Student: The target is a DNA-binding protein from Alcanivorax, and the binder is a nanobody. Everything said here about structure or binding is inferred by computation, and none of it has been observed at the bench. Residues are numbered sequentially along each chain.
Target sequence: MALLLKGNVLGYKKVARTNNKTGEVIEQHYVGIQVPKENGYDGEAITYDIRISKQLFSEGLAAHYEKFKGQEVYVPVFPSVWKGEKSAGINWFFSGDGKPKGVKA
Starting nanobody, the first current lead: QVQLQESGGGLVQPGGSLRLSCAASGSIMWTPNAGWYRQAPGKQREPVAISLVMTKQLYAEPVKGRFTISRDNAQNKVYLQMNSLKPEDTAVYYCWLLKEIEFNDSWGQGTQVTVSS

Computed backbone of the complex, before any changes:
Amino acid sequence: MALLLKGNVLGYKKVARTNNKTGEVIEQHYVGIQVPKENGYDGEAITYDIRISKQLFSEGLAAHYEKFKGQEVYVPVFPSVWKGEKSAGINWFFSGDGKPKGVKA
Amino acid sequence: QVQLQESGGGLVQPGGSLRLSCAASGSIMWTPNAGWYRQAPGKQREPVAISLVMTKQLYAEPVKGRFTISRDNAQNKVYLQMNSLKPEDTAVYYCWLLKEIEFNDSWGQGTQVTVSS
């Protein structure tokens, strides 16, 4: 089951990260979703980076979302809690096929 | 670590409403994420609604428009208002908090919601 995140599609980005234990460079793929900031100034927003799995990337999800750049959509997401030594947080992933839902003109 | 206790579950007819309450043993003012998950018999626990401190609440598609999550930081409570209940909503509902700075999440013990004629 997926949560629905409503926001404006900013587009795709790639981030290269190095695993400190192995030295391996891992490419991570994201779509940025911009959501209005609660109690912010007019036009102020928060960006959520929604991670594209390797499988969904190979299926073309990044290119699919580029077609919606600048549009407000519902994005199917799944939260994954990460826990570090001194903090914790949420990584947001695309859920299911990742395609936007509830799109209206 | 914050302790959580749910209340407000019960038996209700289809179309009815329930309000779940989650009492926290400590302050939730600085808790960026609070939410409700549910687990139906034979299924995995799934997110239902999550409240984020600086943005809108997120809802699972089957409950969007029917359920509303809210918070009362002064009383250290999280609520789930459930309207237009359906038999498919039958599950144990769990309160959830994530304190990023304390590097742990917390779960309640669950409250049963049964939607049946």

Student: The first variant pairs L58W in CDR2 with F103Y in CDR3. How does it fare?

Tutor: Computed binding goes down sharply, so the starting design remains the current lead. There, Leu58 rests against the target's Leu3, Leu5 and Trp92, while Phe103 touches the target's Lys86 and Ser87. The variant has no dependable modelled pose, so its new contacts can't be read. Tryptophan's extra bulk may not suit the site at 58, but the pair can't be separated.

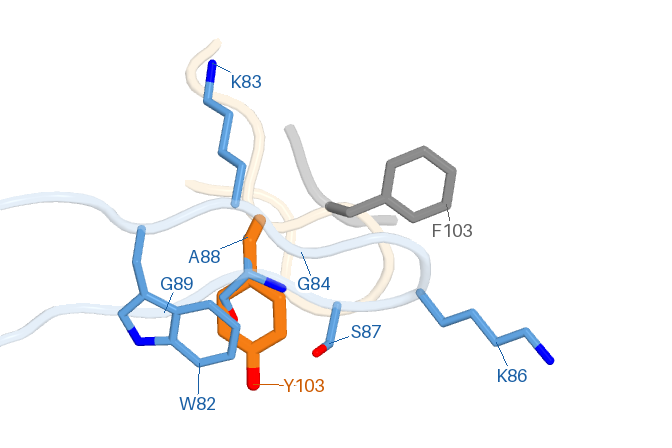
F103Y laid onto the earlier design's pose, with the old side chain gray, the new one orange and the target's Lys83, Lys86, Ser87 and Ala88 blue. In every panel, a dashed line is a polar contact in that particular model; the discussion ignores those that don't recur across predictions.

Student: Next come four substitutions on the same lead: T55R and L58Y in CDR2, L98F and E100S in CDR3. What is predicted?

Tutor: A much weaker binder is expected, and the lead doesn't change. Before the edits, Thr55 touches the target's Tyr48, Leu58 covers Leu3, Leu5 and Trp92, and Leu98 meets Gly89 and Ile90. Glu100 pairs backbone to backbone with the target's Ala88. Again the model settles on no reliable placement. With four changes at once, no single one can be blamed.

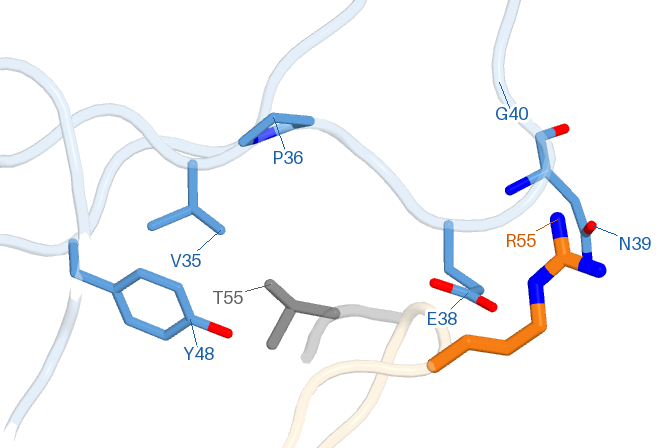
T55R laid onto the earlier design's pose, near the target's Val35, Pro36, Glu38 and Tyr48.

Student: Now a single substitution, L98V in CDR3. Does shortening that side chain matter?

Tutor: Yes, the predicted effect is strongly negative, and the starting design still leads. Leu98 sits on the target's Gly89 and Ile90, and with valine the modelled complex loses its trustworthy pose. Valine is greasy too, but smaller, so it probably fills this patch less well. Here the substitution stands alone, so the drop belongs to it.

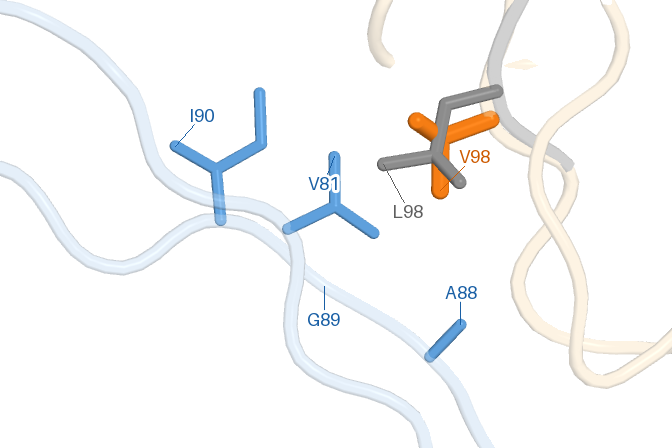
L98V beside the target's Val81, Ala88, Gly89 and Ile90.

Student: Consider N33Y in CDR1 together with L98F in CDR3.

Tutor: This variant is expected to be a stronger binder, and it becomes the current lead, carrying Tyr33 and Phe98 forward. Asn33 touched only the target's Ile90; Tyr33 reaches Trp92 as well. Phe98 keeps Gly89 and Ile90 and adds Val81 and Ala88. Some contacts from Leu52 and Glu100 disappear. A likely reason for the gain is that larger aromatic side chains cover more of the target's greasy surface, though the two edits aren't separated.

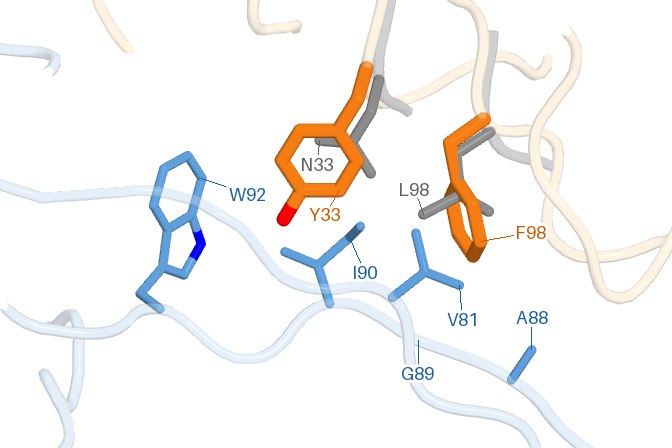
L98F and N33Y beside the target's Val81, Ala88, Gly89, Ile90 and Trp92.

Student: On that new lead, what does M54R do in CDR2?

Tutor: It is expected to reduce affinity, plainly but not drastically, so it is not kept. Met54 lies against the target's Lys37 and Ile46, and its backbone pairs with that of Glu38. The backbone pairing survives, but arginine brings a positive charge close to Lys37. Repulsion between like charges probably contributes, even though Leu52 regains the target's Tyr48 and Trp92.

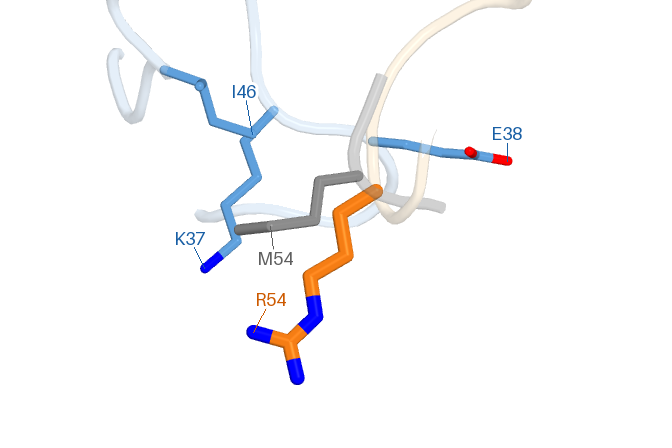
M54R beside the target's Lys37, Glu38 and Ile46.

Student: D105E in CDR3 keeps the charge and lengthens the side chain. What follows?

Tutor: Computed binding goes up, and Glu105 joins the current lead. Both the aspartate and the glutamate touch the target's Val81. Elsewhere, Glu61 gains a contact with the target's Lys101, while Tyr33 loses Trp92. The edit was made alone, so the improvement is its own, but these contacts don't really explain it.

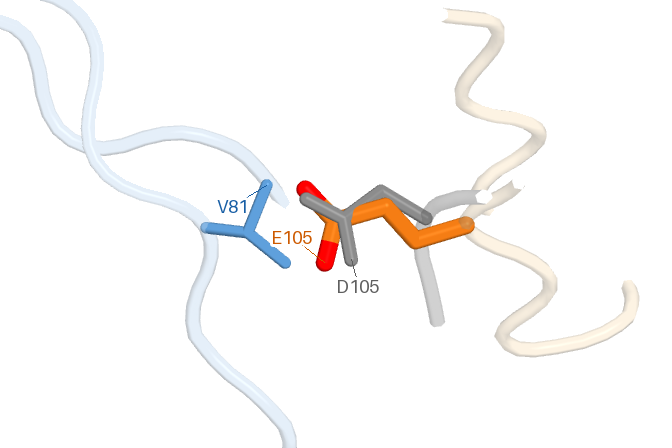
D105E beside the target's Val81.

Student: What about two neighbors in CDR2, L58E and Y59V?

Tutor: The predicted effect is strongly negative, and the lead stands. Leu58 covers the target's Leu3, Leu5 and Trp92, while Tyr59 pairs with Leu4 through its backbone. The variant yields no convincing pose. Placing a charged glutamate against such a greasy patch is a plausible cause, but Y59V changed at the same time.

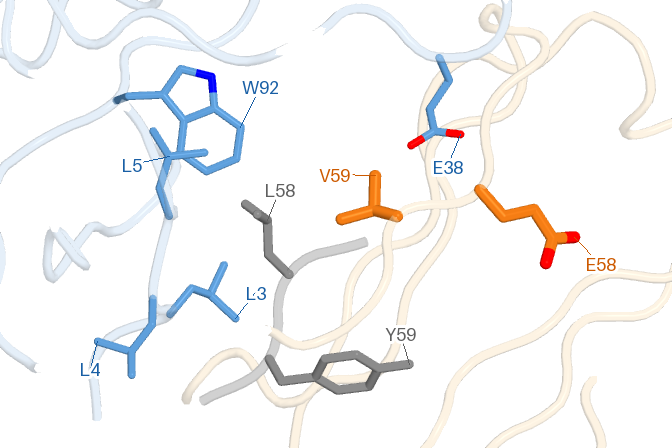
L58E and Y59V laid onto the earlier design's pose, near the target's Leu3, Leu4, Leu5 and Trp92.

Student: Then T55W with L58F, also in CDR2?

Tutor: A far weaker binder is expected, so neither is adopted. In the lead, Thr55 touches the target's Val35, Ile46 and Tyr48 and hydrogen-bonds to Tyr48; Leu58 has its usual three partners, Leu3, Leu5 and Trp92. The model can't place the variant with confidence. Both new side chains are bulkier, which may be the difficulty, but the edits can't be told apart.

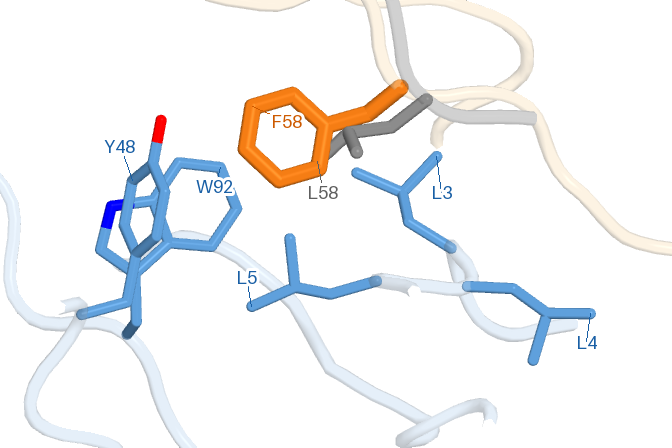
L58F beside the target's Leu3, Leu5, Tyr48 and Trp92.

Student: M54R again, now on the lead that carries Glu105?

Tutor: Once more, computed binding goes down by a plain margin, and Met54 stays. The backbone pairing with the target's Glu38 holds, but the side-chain contacts with Lys37 and Ile46 are gone. That fits the earlier inference: a positive side chain is poorly suited to a spot beside a target lysine.

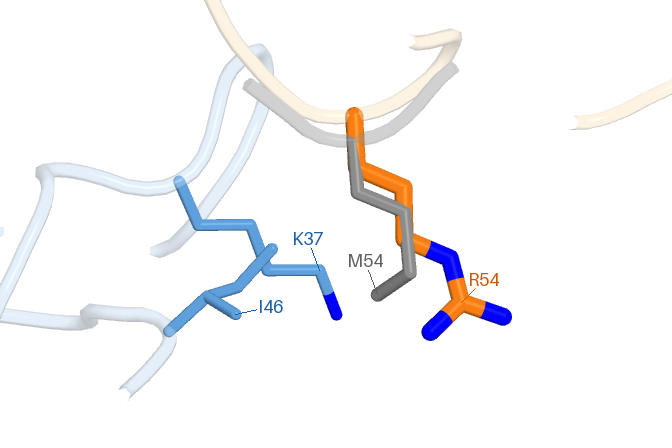
M54R, in the design carrying Glu105, beside the target's Lys37 and Ile46.

Student: Four together: L52I and M54Q in CDR2, E100D and E105T in CDR3.

Tutor: Together they are expected to reduce affinity greatly, and the lead is unchanged. Ile52 touches the target's Trp92, where Leu52 made only marginal contact. Gln54 keeps Lys37 and the backbone pairing with Glu38 but loses Ile46. Asp100 no longer holds Ala88, perhaps because it is shorter than glutamate. Thr105 still meets Val81, without the negative charge. How much each change costs is unknown.

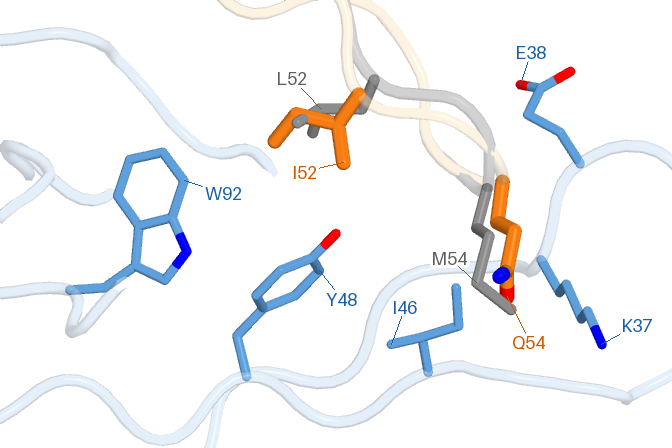
M54Q and L52I beside the target's Lys37, Glu38, Ile46 and Trp92.

Student: How about K56S in CDR2 with E100M in CDR3?

Tutor: Computed binding falls a long way, so the lead holds. Lys56 only grazes the target's Glu38, and Ser56 only grazes Val35. At 100, glutamate's contact with Ala88 becomes marginal with methionine. Tyr33 and Leu52 gain contacts, while Met54, Thr55 and Glu61 each lose one. This mixed picture doesn't account for so large a drop.

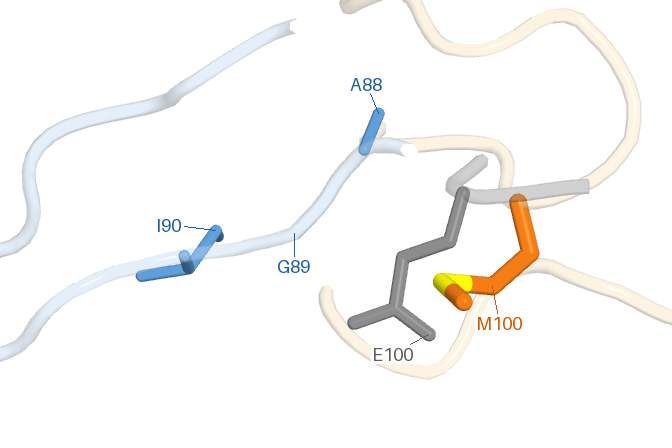
E100M beside the target's Ala88, Gly89 and Ile90.

Student: F103K, alone in CDR3: an aromatic side chain replaced by a charged one?

Tutor: The prediction is essentially level, so Phe103 remains in the lead. Phenylalanine touches the target's Lys86, Ser87 and Ala88. Lysine gives up Lys86 but keeps the other two, and its side chain hydrogen-bonds to the backbone of Gly84 and Glu85. Its own backbone also bonds to Lys83. New polar contacts probably offset the lost greasy one.

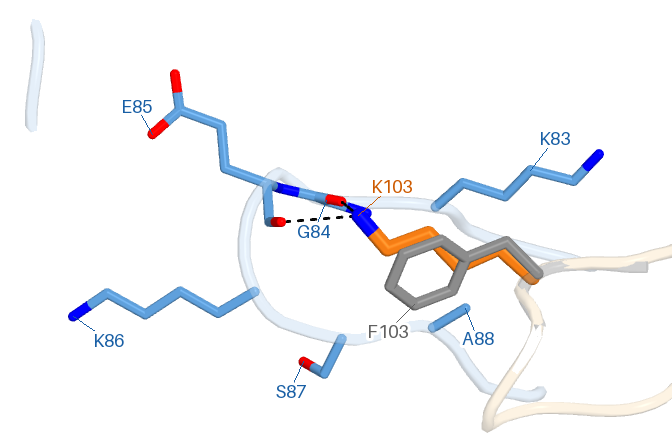
F103K beside the target's Gly84, Glu85, Lys86, Ser87 and Ala88.

Student: Y59V returns, this time with F103W.

Tutor: This variant is expected to be a much weaker binder, and it is set aside. Val59 keeps the backbone pairing with the target's Leu4. Trp103, however, has no lasting contact where Phe103 touched Lys86, Ser87 and Ala88. Tryptophan may be too bulky here, though Y59V could also contribute.

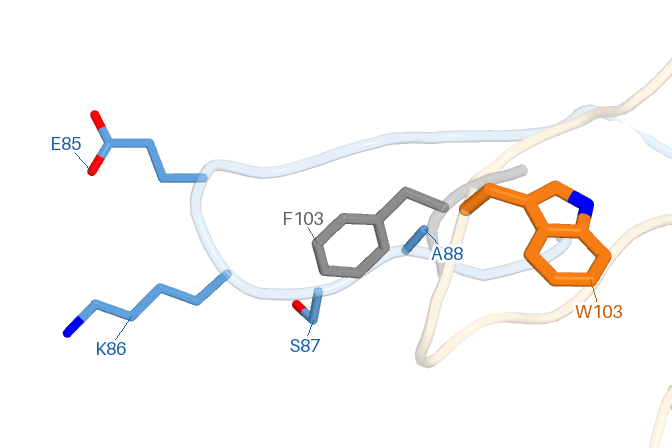
F103W beside the target's Glu85, Lys86, Ser87 and Ala88.

Student: What does L58I do by itself in CDR2?

Tutor: Almost nothing, by prediction, so leucine stays. Isoleucine touches the same target residues, Leu3, Leu5 and Trp92. The two side chains are equally greasy and the same size, which likely explains why they are interchangeable here.

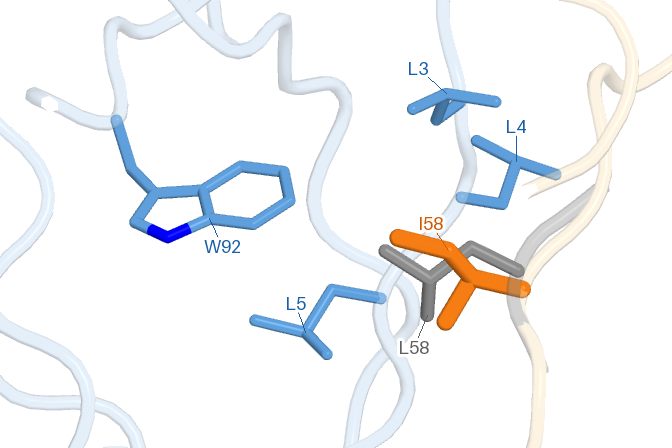
L58I beside the target's Leu3, Leu5 and Trp92.

Student: Next, Y33V in CDR1, M54W and Y59G in CDR2, and E100Y in CDR3?

Tutor: The combined predicted effect is heavily negative, and none is retained. Val33 still touches the target's Ile90, and Gly59 keeps the backbone pairing with Leu4. Trp54 holds Ile46 and the pairing with Glu38 but loses Lys37. Tyr100 trades Ala88 for Gly89, and Trp96 lets go of Ile90. The losses look modest beside the outcome, and they can't be assigned to one edit.

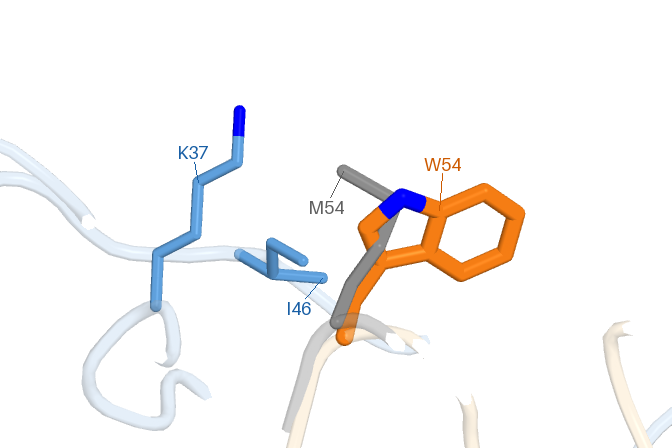
M54W beside the target's Lys37 and Ile46.

Student: I50V, a small trim in CDR2?

Tutor: No real change is predicted, and the lead keeps isoleucine. Ile50 touches the target's Leu3 and Pro79; Val50 retains only Leu3. Both are greasy, so the slightly smaller side chain probably still suits this spot.

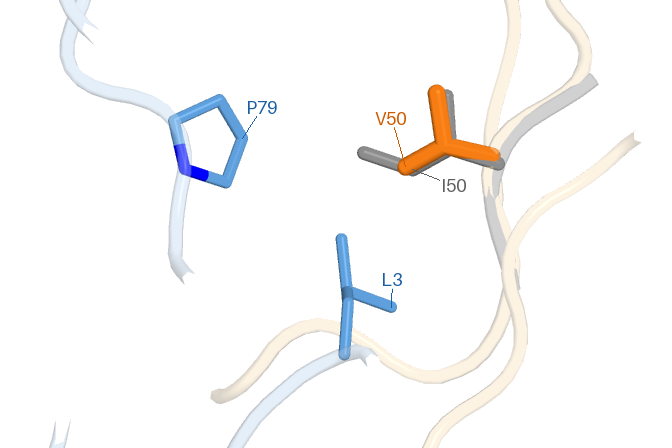
I50V beside the target's Leu3 and Pro79.

Student: Then T55G in CDR2 with F98Y, E100L and F103G in CDR3?

Tutor: Computed binding drops severely, and the lead is untouched. Thr55 bonds to the target's Tyr48, Phe98 covers Val81, Ala88, Gly89 and Ile90, Glu100 meets Ala88, and Phe103 touches Lys86, Ser87 and Ala88. No pose of the variant can be trusted. The two glycines remove side chains that make contacts, a probable part of the loss, but the shares can't be divided.

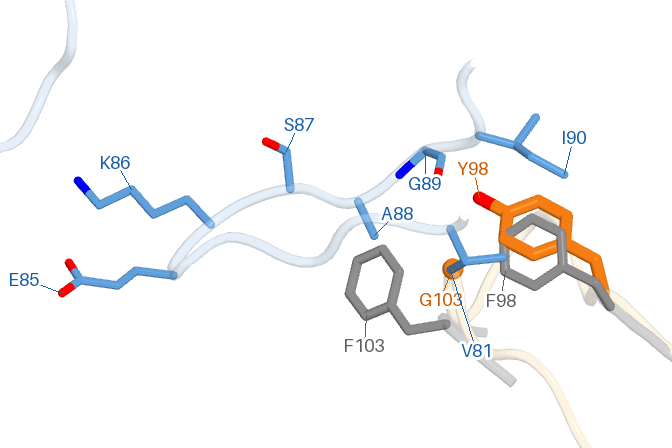
F98Y and F103G beside the target's Val81, Lys86, Ser87, Ala88, Gly89 and Ile90.

Student: And V53P, K56P and Y59L in CDR2, with F103K in CDR3?

Tutor: This variant is expected to enhance affinity, and all four substitutions enter the current lead. Pro53 and Pro56 make only marginal contacts, and Leu59 keeps the backbone pairing with the target's Leu4. Lys103 bonds through its side chain to the backbone of Gly84 and Glu85. Glu105 now forms a salt bridge with Lys83, and Leu52 regains Tyr48 and Trp92, while Thr55 and Trp96 lose some contacts. F103K alone made no difference, so the gain seems to need one or more of its companions; which ones is unresolved.

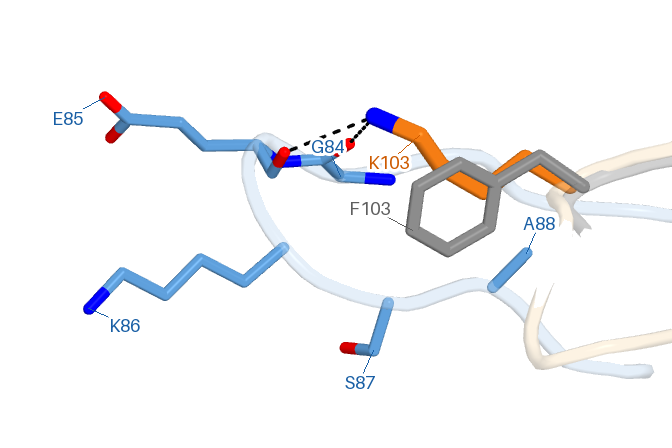
F103K, in the variant with V53P, K56P and Y59L, beside the target's Gly84, Glu85, Ser87 and Ala88.

Student: Which design is the overall best?

Tutor: That last variant, which is predicted to bind far better than the starting nanobody. It carries N33Y, V53P, K56P, Y59L, L98F, F103K and D105E.
Final sequence: QVQLQESGGGLVQPGGSLRLSCAASGSIMWTPYAGWYRQAPGKQREPVAISLPMTPQLLAEPVKGRFTISRDNAQNKVYLQMNSLKPEDTAVYYCWLFKEIEKNESWGQGTQVTVSS

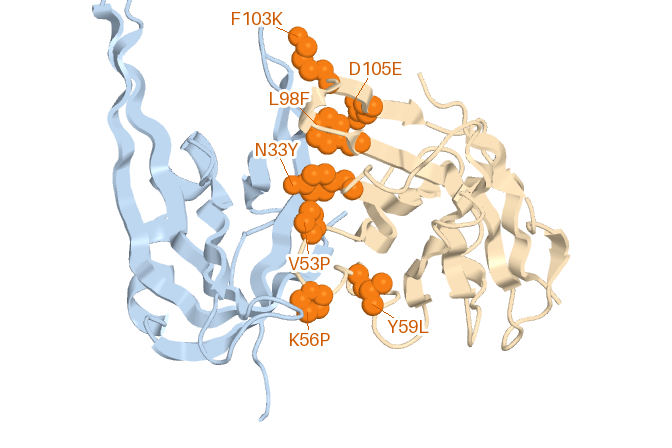
The whole final complex, with the target pale blue, the binder pale orange and the side chains that differ from the start shown as orange spheres.

Student: So what does this target want from a binder?

Tutor: The predictions favor a greasy core with well-placed charges around it. At 98, a large greasy side chain should cover the target's Val81, Ala88, Gly89 and Ile90: valine alone is costly, and phenylalanine is favored, though it arrived with Tyr33. At 58, leucine or isoleucine suits Leu3, Leu5 and Trp92; aromatics and glutamate appear only in failing combinations, so doubt remains. Position 50 accepts isoleucine or valine against Leu3.

At 54, keep methionine and avoid arginine beside Lys37, the clearest warning since it recurs on two leads. At 105, glutamate is preferred to aspartate, and in the final model it pairs with Lys83. Position 103 takes phenylalanine or lysine about equally.

Thr55 and Glu100 are best left alone for now: every replacement tried there sits in a losing group, but none was tested singly. At 59, the backbone pairing with Leu4 persists with valine, glycine or leucine wherever a pose can be read, so that contact doesn't show which side chain is best. Leucine is simply the one in the final design.